The starting design was an antibody Fv set against a putative ring-cleaving dioxygenase. Its three heavy-chain CDRs lay across a patch of strands and loops, with a little support from CDR-L3.

Target sequence: MGKVLVPHFGVHLSAPEFAALKQRLNDQNISYVDEPYIRFKGSDFEQETFFIADPAGNILEIKTMKHPEKLFD

Starting design: VH: QVQLKQSGPGLVQPSQSLSITCTVSGFPVSLYRIHWVRQSPGKGLEWLGLILPFGDTDYSPAFISRLSISEDNSKSQVFFKMNSLQADDTAIYFCARNQQGKIRHGAPYWGQGTSVTVSS VL: DIVMTQSQKFMSTTVGDRVSITCKASQNVNNYVAWYQQKPGQSPKLLIYSASNRHTGVPDRFTGSGSGTDFTLTISNMQSEDLADYFCQQLYNYDMWTFGGGTKLEIK

Co-folded model of the target and the binder:
């Protein structure tokens, strides 16, 4: 079975950085690949996440954790 | 053009498994949410679950114990499997996609449906 | 679960009439409501998203209104091809959709 590779990069931002980026994207009417959504709501791993494409077509996963002290490397 | 085309059996015996393949075209399946919804005369439209970009899944609590959704991006396919079917699982099963990254705008794209009958 | 209720299961109408189909949510869903049309043997067809925005290609005679808990789909100048089932959907909870029970429009 062949595997089709879709380029994908993950970036964790602090809550203020995430909010600022989200605001800039919305102000400029940038289309999301997947608009902001909450995962794992109510748990220690609750996060907000969105996906965007850069000009080269790379997919960036941008997230912020409600409890960033819980991240694992 | 965005298209979703479904396969799968029409007749299933009680306690057996249902497998449906949703083959998509016009978009890379790993970048989009694909939802599964069924429709029956007694219960109308029921949301079953979804697969998110890059393969995470969410399932309705009513189905989580017997439902799995997976995908193969190289084949542009999403796979739906539900175990332990009973007579009240008789329904038309659909795959559907949200509008381009808009998680709250509803689903403009639907597969043609797979009619499933669970015989007693 | 967010329950979406369409109190009228059937509505009789005639060509040229204005028809209003209502949908009530069991809690505030903001404007995150979609409306669908479904004809026999077909998949649901998206008409309205975000309570009041027409999806591409939907005729102007279909309008959506409401917010919070009370939503209405209005068909002005009813046409014979509008004979179908209509149902609402909430997307406030985007990882657990719920749908209204549907309203079937009958001509005459």
């Amino acid at each position: 079975m062949g595997k089709v590779l879709v380029p994908h990069f993950g970036v964790h931002l602090s809550a203020p950085e995430f909010a600022a980026l989200k605001q800039r994207l919305n102000d400029q009417n940038i289309s999301y690949v997947d608009e902001p959504y909450i995962r794992f709501k109510g748990s220690d791993f609750e996060q907000e996440t969105f996906f965007i494409a850069d000009p080269a077509g790379n997919i960036l996963e941008i997230k912020t954790m409600k409890h960033p002290e819980k991240l694992f490397d | 053009q965005v298209q979703l085309k479904q396969s799968g059996p029409g007749l299933v015996q009680p306690s057996q498994s249902l497998s449906i393949t949703c083959t998509v075209s016009g978009f890379p399946v790993s970048l989009y949410r694909i939802h599964w919804v069924r429709q029956s005369p007694g219960k109308g439209l029921e949301w079953l679950g979804l697969i998110l970009p890059f393969g995470d899944t969410d399932y309705s609590p009513a189905f989580i114990s017997r439902l799995s959704i997976s995908e193969d991006n190289s084949k542009s396919q999403v796979f739906f499997k539900m175990n332990s079917l009973q007579a009240d699982d008789t329904a038309i099963y659909f795959c559907a996609r949200n509008q381009q990254g808009k998680i709250r705008h509803g689903a403009p794209y639907w597969g043609q449906g797979t009619s499933v009958t669970v015989s007693s | 679960d967010i329950v979406m209720t369409q109190s009228q299961k059937f509505m009789s109408t005639t060509v040229g009439d204005r028809v209003s189909i209502t949908c009530k949510a069991s809690q505030n869903v903001n404007n995150y409501v979609a409306w669908y049309q479904q004809k026999p043997g077909q998949s649901p067809k998206l008409l309205i998203y975000s309570a009041s925005n027409r999806h591409t290609g939907v005729p102007d005679r279909f309008t959506g209104s409401g917010s919070g808990t009370d939503f209405t789909l209005t068909i002005s100048n009813m046409q014979s091809e509008d004979l179908a089932d209509y149902f609402c959907q909430q997307l406030y909870n985007y990882d657990m959709w719920t749908f209204g029970g549907g309203t079937k429009l009958e001509i005459k």

Binder residues carry H: or L: and are numbered sequentially along each chain, not by an antibody scheme; unprefixed residues belong to the target. All structures and binding effects here were computed, and none was measured in an experiment.

H:Phe54 rested against Val6, His8, Phe51 and Ile59, with H:Leu31 also touching Ile59. H:Arg33 formed a salt bridge with Asp34, which H:Pro53 also contacted, while H:Asp56 and H:Asp58 both paired with Arg39. The backbones of H:Gly101 and H:Ile103 hydrogen-bonded to Glu35. H:Leu52 and L:Tyr94 leaned on Tyr37, and L:Tyr94 also bonded to the Ile38 backbone.

The first step changed H:arginine 33 to lysine and H:aspartate 58 to asparagine, and predicted binding was much weaker. The old residues had made salt bridges to Asp34 and Arg39, and the variant could not be placed reliably. Lysine has less reach than arginine and asparagine has no charge, so either bridge may have suffered.

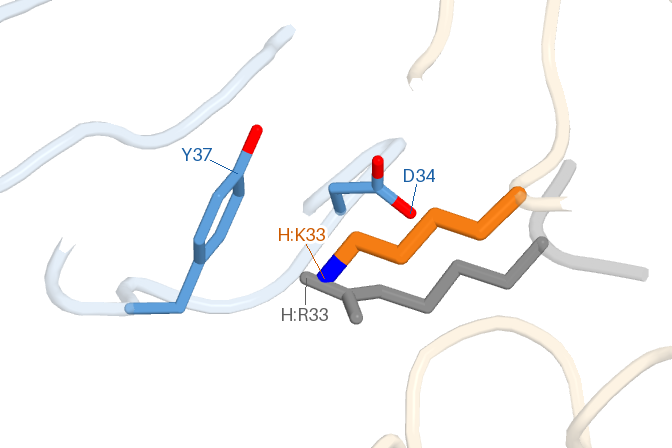
H:arginine 33 to lysine beside Asp34 and Tyr37, with the old side chain gray, the new one orange and target residues blue. Throughout, dashed lines are the polar contacts of just the one model drawn; only those that persist from model to model count as bonds in the text.

The second step paired H:aspartate 58 to asparagine with H:glycine 101 to aspartate, and came out far behind in the prediction. No dependable pose emerged. Besides neutralizing a partner of Arg39, it put a carboxylate where glycine had met the Glu35 backbone, which could invite both crowding and repulsion.

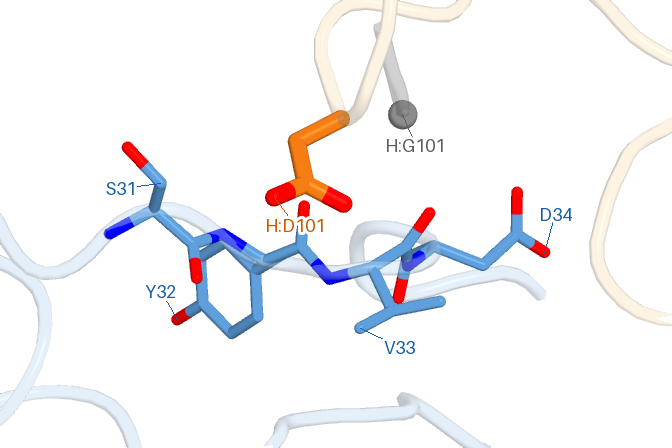
H:glycine 101 to aspartate, laid onto the earlier pose beside Ser31, Tyr32, Val33 and Asp34.

Changing H:leucine 31 to methionine was predicted to be harmful. Leucine had packed against Ile59, whereas the variant's placement was uncertain. Both residues are hydrophobic, so leucine's branched shape may have fitted better than a flexible chain.

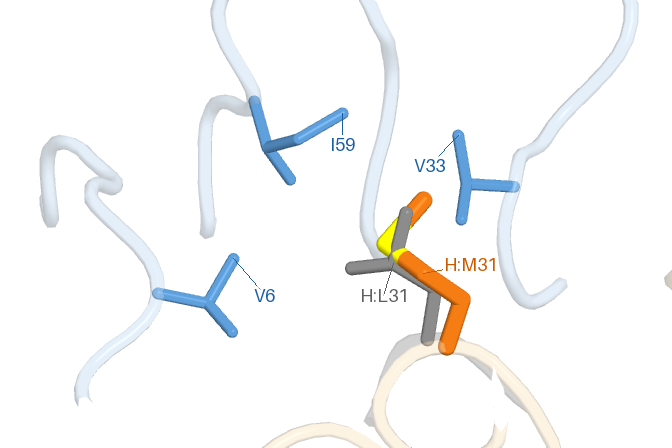
H:leucine 31 to methionine near Val6, Val33 and Ile59.

With H:leucine 31 to valine and H:proline 53 to glycine, predicted binding was greatly reduced. There was no trustworthy pose to inspect. Valine may have fallen short of Ile59, and glycine would remove the ring that touched Asp34 and could loosen CDR-H2.

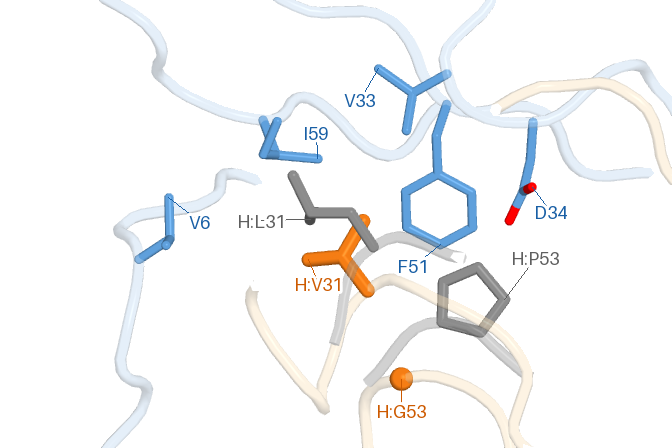
H:leucine 31 to valine and H:proline 53 to glycine, with Val6, Val33, Asp34, Phe51 and Ile59.

Taking H:arginine 33 to valine left the design far less likely to bind, by the model. Valine could not replace the salt bridge to Asp34, and the complex had no convincing arrangement. This lone substitution suggested that the arginine was an anchor. The starting design remained the baseline.

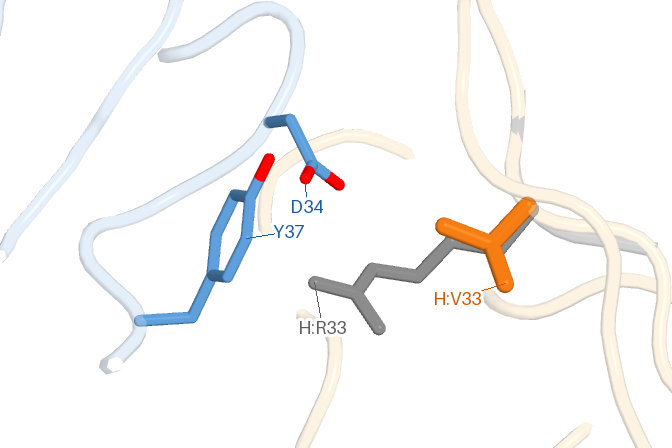
H:arginine 33 to valine, laid onto the earlier pose beside Asp34 and Tyr37.

Changing H:leucine 52 to tyrosine improved predicted binding and set a new baseline. Leucine had touched Tyr37; tyrosine kept that contact and reached Arg39, while the H:Thr57 backbone gained a hydrogen bond to the same arginine. The broader ring probably covered more of this surface.

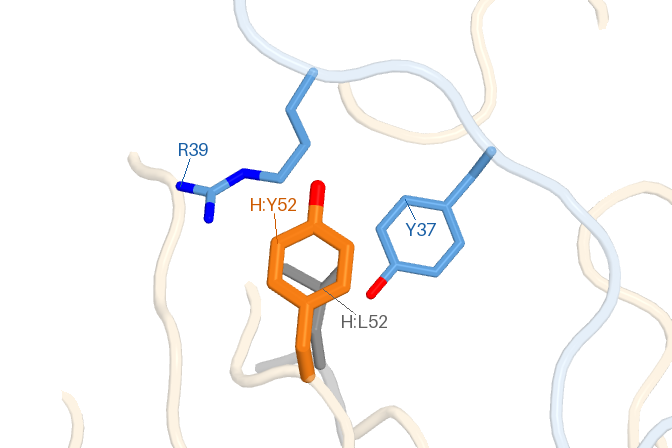
H:leucine 52 to tyrosine beside Tyr37 and Arg39.

Next, H:proline 28 to aspartate left predicted binding essentially unchanged and was not kept. Proline had made no consistent contact and aspartate only grazed Val6, as one might expect at the rim.

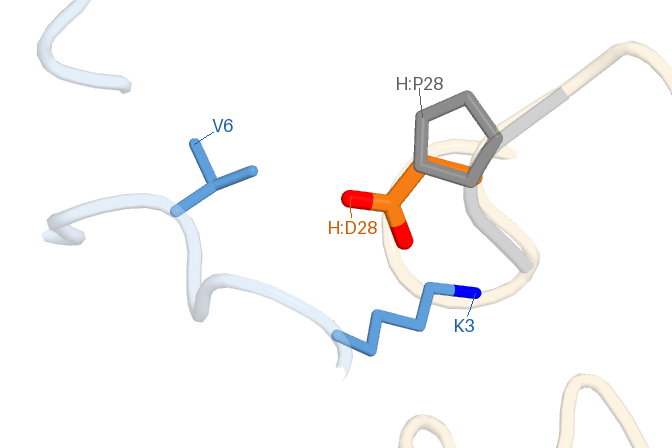
H:proline 28 to aspartate near Lys3 and Val6.

Combining H:threonine 57 to glutamate with H:glycine 101 to leucine was predicted to be very harmful, and both were dropped. The old residues had bonded through their backbones to Arg39 and Glu35, respectively; the variant lacked a reliable pose. Leucine may have crowded the close approach of CDR-H3, though the glutamate could also have been responsible.

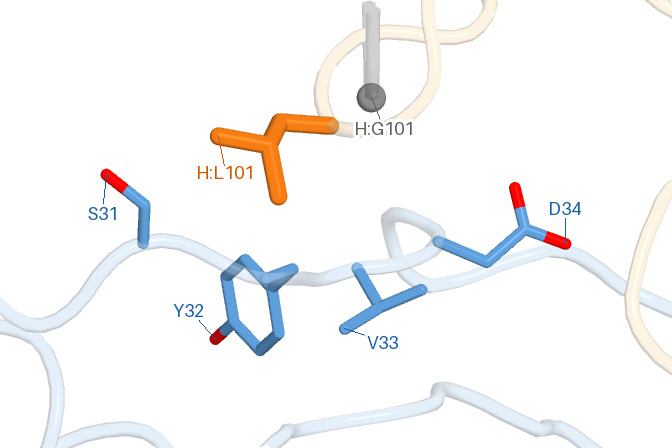
H:glycine 101 to leucine beside Ser31, Tyr32, Val33 and Asp34.

The pair H:isoleucine 103 to histidine and L:tyrosine 94 to aspartate came out ahead in the prediction, and both entered the baseline. Isoleucine had packed against Glu35 and Tyr37, with a backbone bond to Glu35. Histidine still lay against Glu35 and hydrogen-bonded to the backbones of Glu35 and Pro36. L:Asp94 stayed on Tyr37 but gave up the bond to Ile38. A polar ring plausibly suited this exposed backbone, although neither substitution was tested alone.

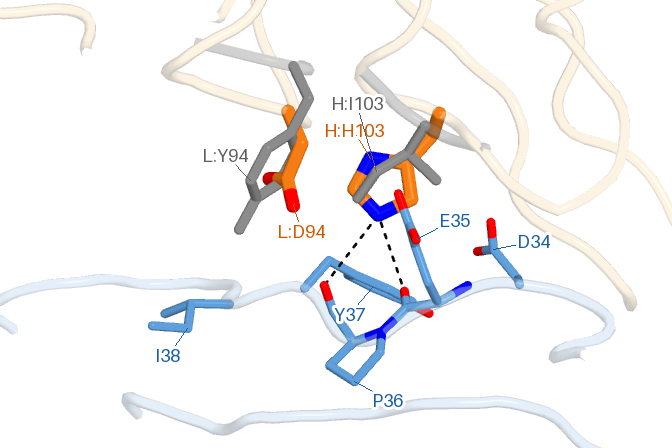
H:isoleucine 103 to histidine and L:tyrosine 94 to aspartate, with Asp34, Glu35, Pro36, Tyr37 and Ile38.

After H:aspartate 56 to glutamine and H:glycine 101 to asparagine, predicted binding was weaker, so the baseline stood. Glutamine removed a like-charge approach to Glu61 but reduced the Arg39 salt bridge to a hydrogen bond. Asparagine kept the Glu35 backbone bond, added one to the Tyr32 backbone and touched Val33. The lost charge pair, or strain from replacing glycine, may have outweighed those additions.

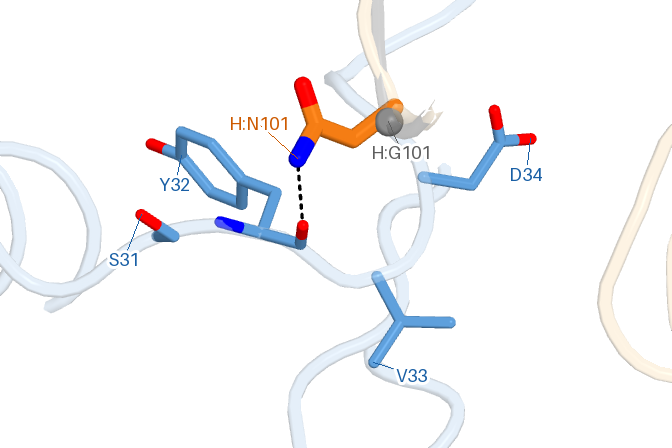
H:glycine 101 to asparagine beside Ser31, Tyr32, Val33 and Asp34.

Changing H:proline 108 to isoleucine was predicted to be harmless, but brought no gain and was left out. Neither residue engaged the target steadily.

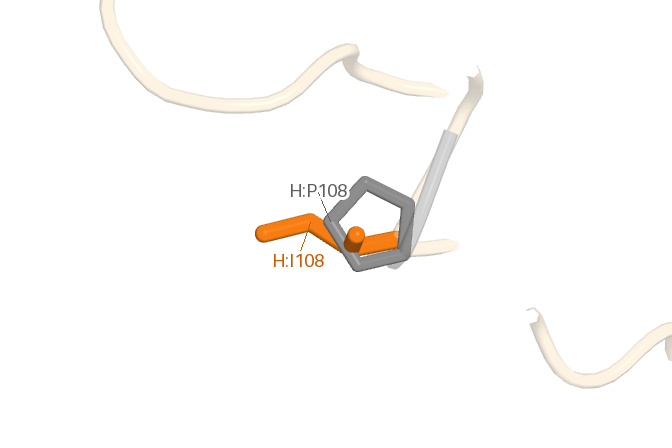
H:proline 108 to isoleucine, with no target residue close enough to draw.

H:proline 28 to aspartate then recurred on the updated baseline and came out level in the prediction. Where proline had no lasting contact, aspartate merely brushed Lys3 and Val6. Proline stayed.

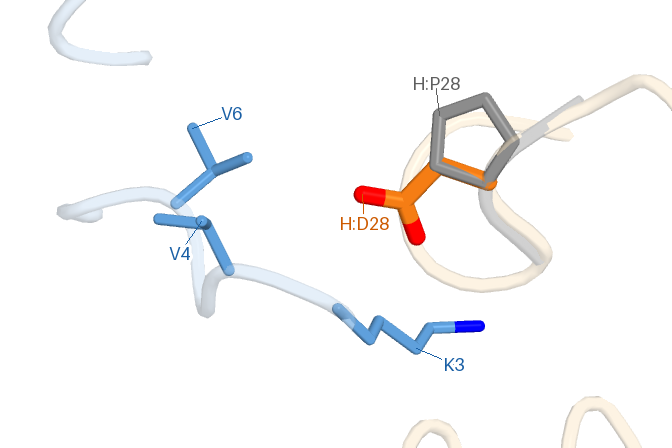
H:proline 28 to aspartate near Lys3, Val4 and Val6.

With H:histidine 105 to aspartate, predicted binding was about the same, and histidine was retained. Neither side chain held a target contact. A salt bridge from H:Lys102 to Glu35 disappeared, which suggested that it contributed little.

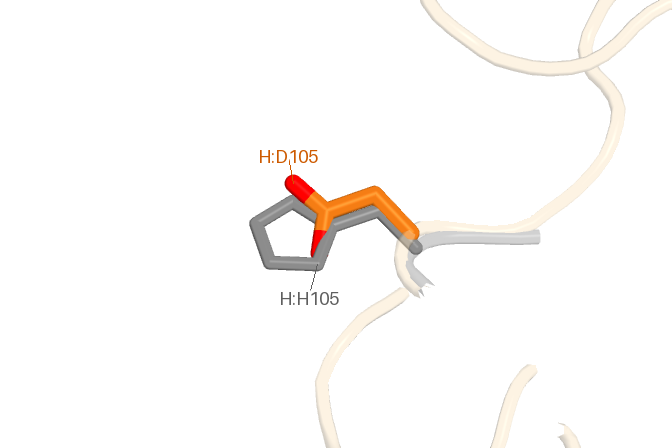
H:histidine 105 to aspartate, with no target residue near enough to show.

The following step changed H:serine 30 to valine and H:aspartate 58 to tryptophan; predicted binding was stronger, and both were adopted. Valine reached Val6, where serine had made no regular contact. Tryptophan traded the Arg39 salt bridge for packing against Phe40, which H:Tyr52 and H:Asp56 now touched too, and H:His103 gained a hydrogen bond to Asp34. Meanwhile H:Arg33 and H:Tyr52 left Tyr37, and H:Thr57 lost its bond to Arg39. New hydrophobic burial probably outweighed these losses, but the two substitutions' shares could not be separated.

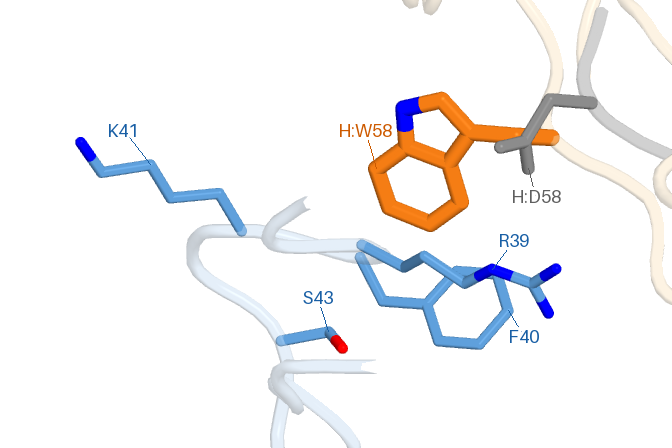
H:aspartate 58 to tryptophan near Arg39, Phe40, Lys41 and Ser43.

Taking H:tyrosine 52 to glutamate sharply reduced predicted binding, and tyrosine was kept. Its ring had lain against Arg39 and Phe40, whereas the variant found no reliable pose. Despite the nearby arginine, this position seemed to need packing surface more than a negative charge.

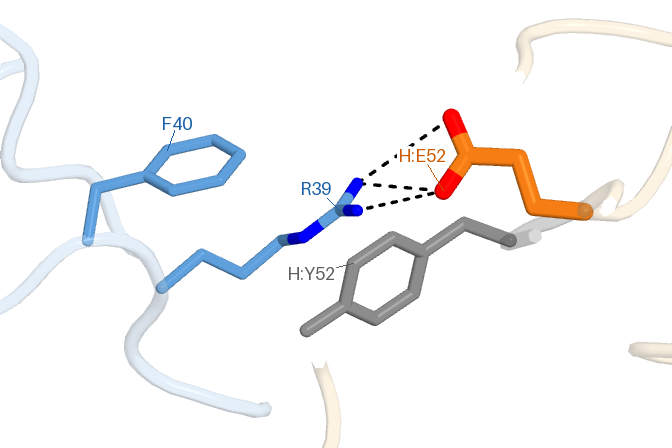
H:tyrosine 52 to glutamate beside Arg39 and Phe40.

The best design overall carried H:Val30, H:Tyr52, H:Trp58, H:His103 and L:Asp94. It came out far ahead of the start in the prediction, with a confidently modelled interface.

Final design: VH: QVQLKQSGPGLVQPSQSLSITCTVSGFPVVLYRIHWVRQSPGKGLEWLGLIYPFGDTWYSPAFISRLSISEDNSKSQVFFKMNSLQADDTAIYFCARNQQGKHRHGAPYWGQGTSVTVSS VL: DIVMTQSQKFMSTTVGDRVSITCKASQNVNNYVAWYQQKPGQSPKLLIYSASNRHTGVPDRFTGSGSGTDFTLTISNMQSEDLADYFCQQLYNDDMWTFGGGTKLEIK

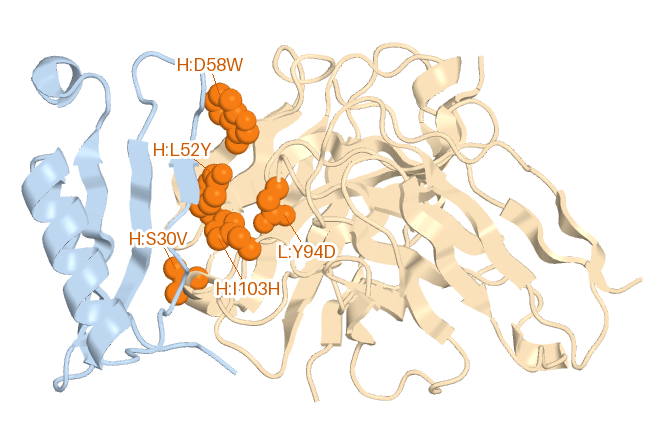
The final complex, with the target pale blue, the binder pale orange and side chains that differ from the start as orange spheres.

For this target, the predictions favored hydrophobic cover in two places. H:Phe54, H:Leu31, H:Pro53 and H:Val30 covered the surface around Val6, Phe51 and Ile59, although H:Phe54 was never varied. The aromatic H:Tyr52 and H:Trp58 met Phe40. The favored charges were H:Arg33 opposite Asp34 and H:Asp56 opposite Arg39; a second acid at H:58 was dispensable once tryptophan and H:Val30 were present. Along the stretch from Asp34 to Tyr37, the preferred design used a small H:Gly101 and a hydrogen-bonding H:His103, with L:Asp94 against Tyr37.

The clearest things to avoid, by the model, were removing the positive charge at H:33, putting an acid at H:52 and replacing leucine with methionine at H:31. Side chains at H:101 and glycine at H:53 were also disfavored, though only ever tried alongside another substitution. Changes at H:28, H:105 and H:108 offered no predicted gain.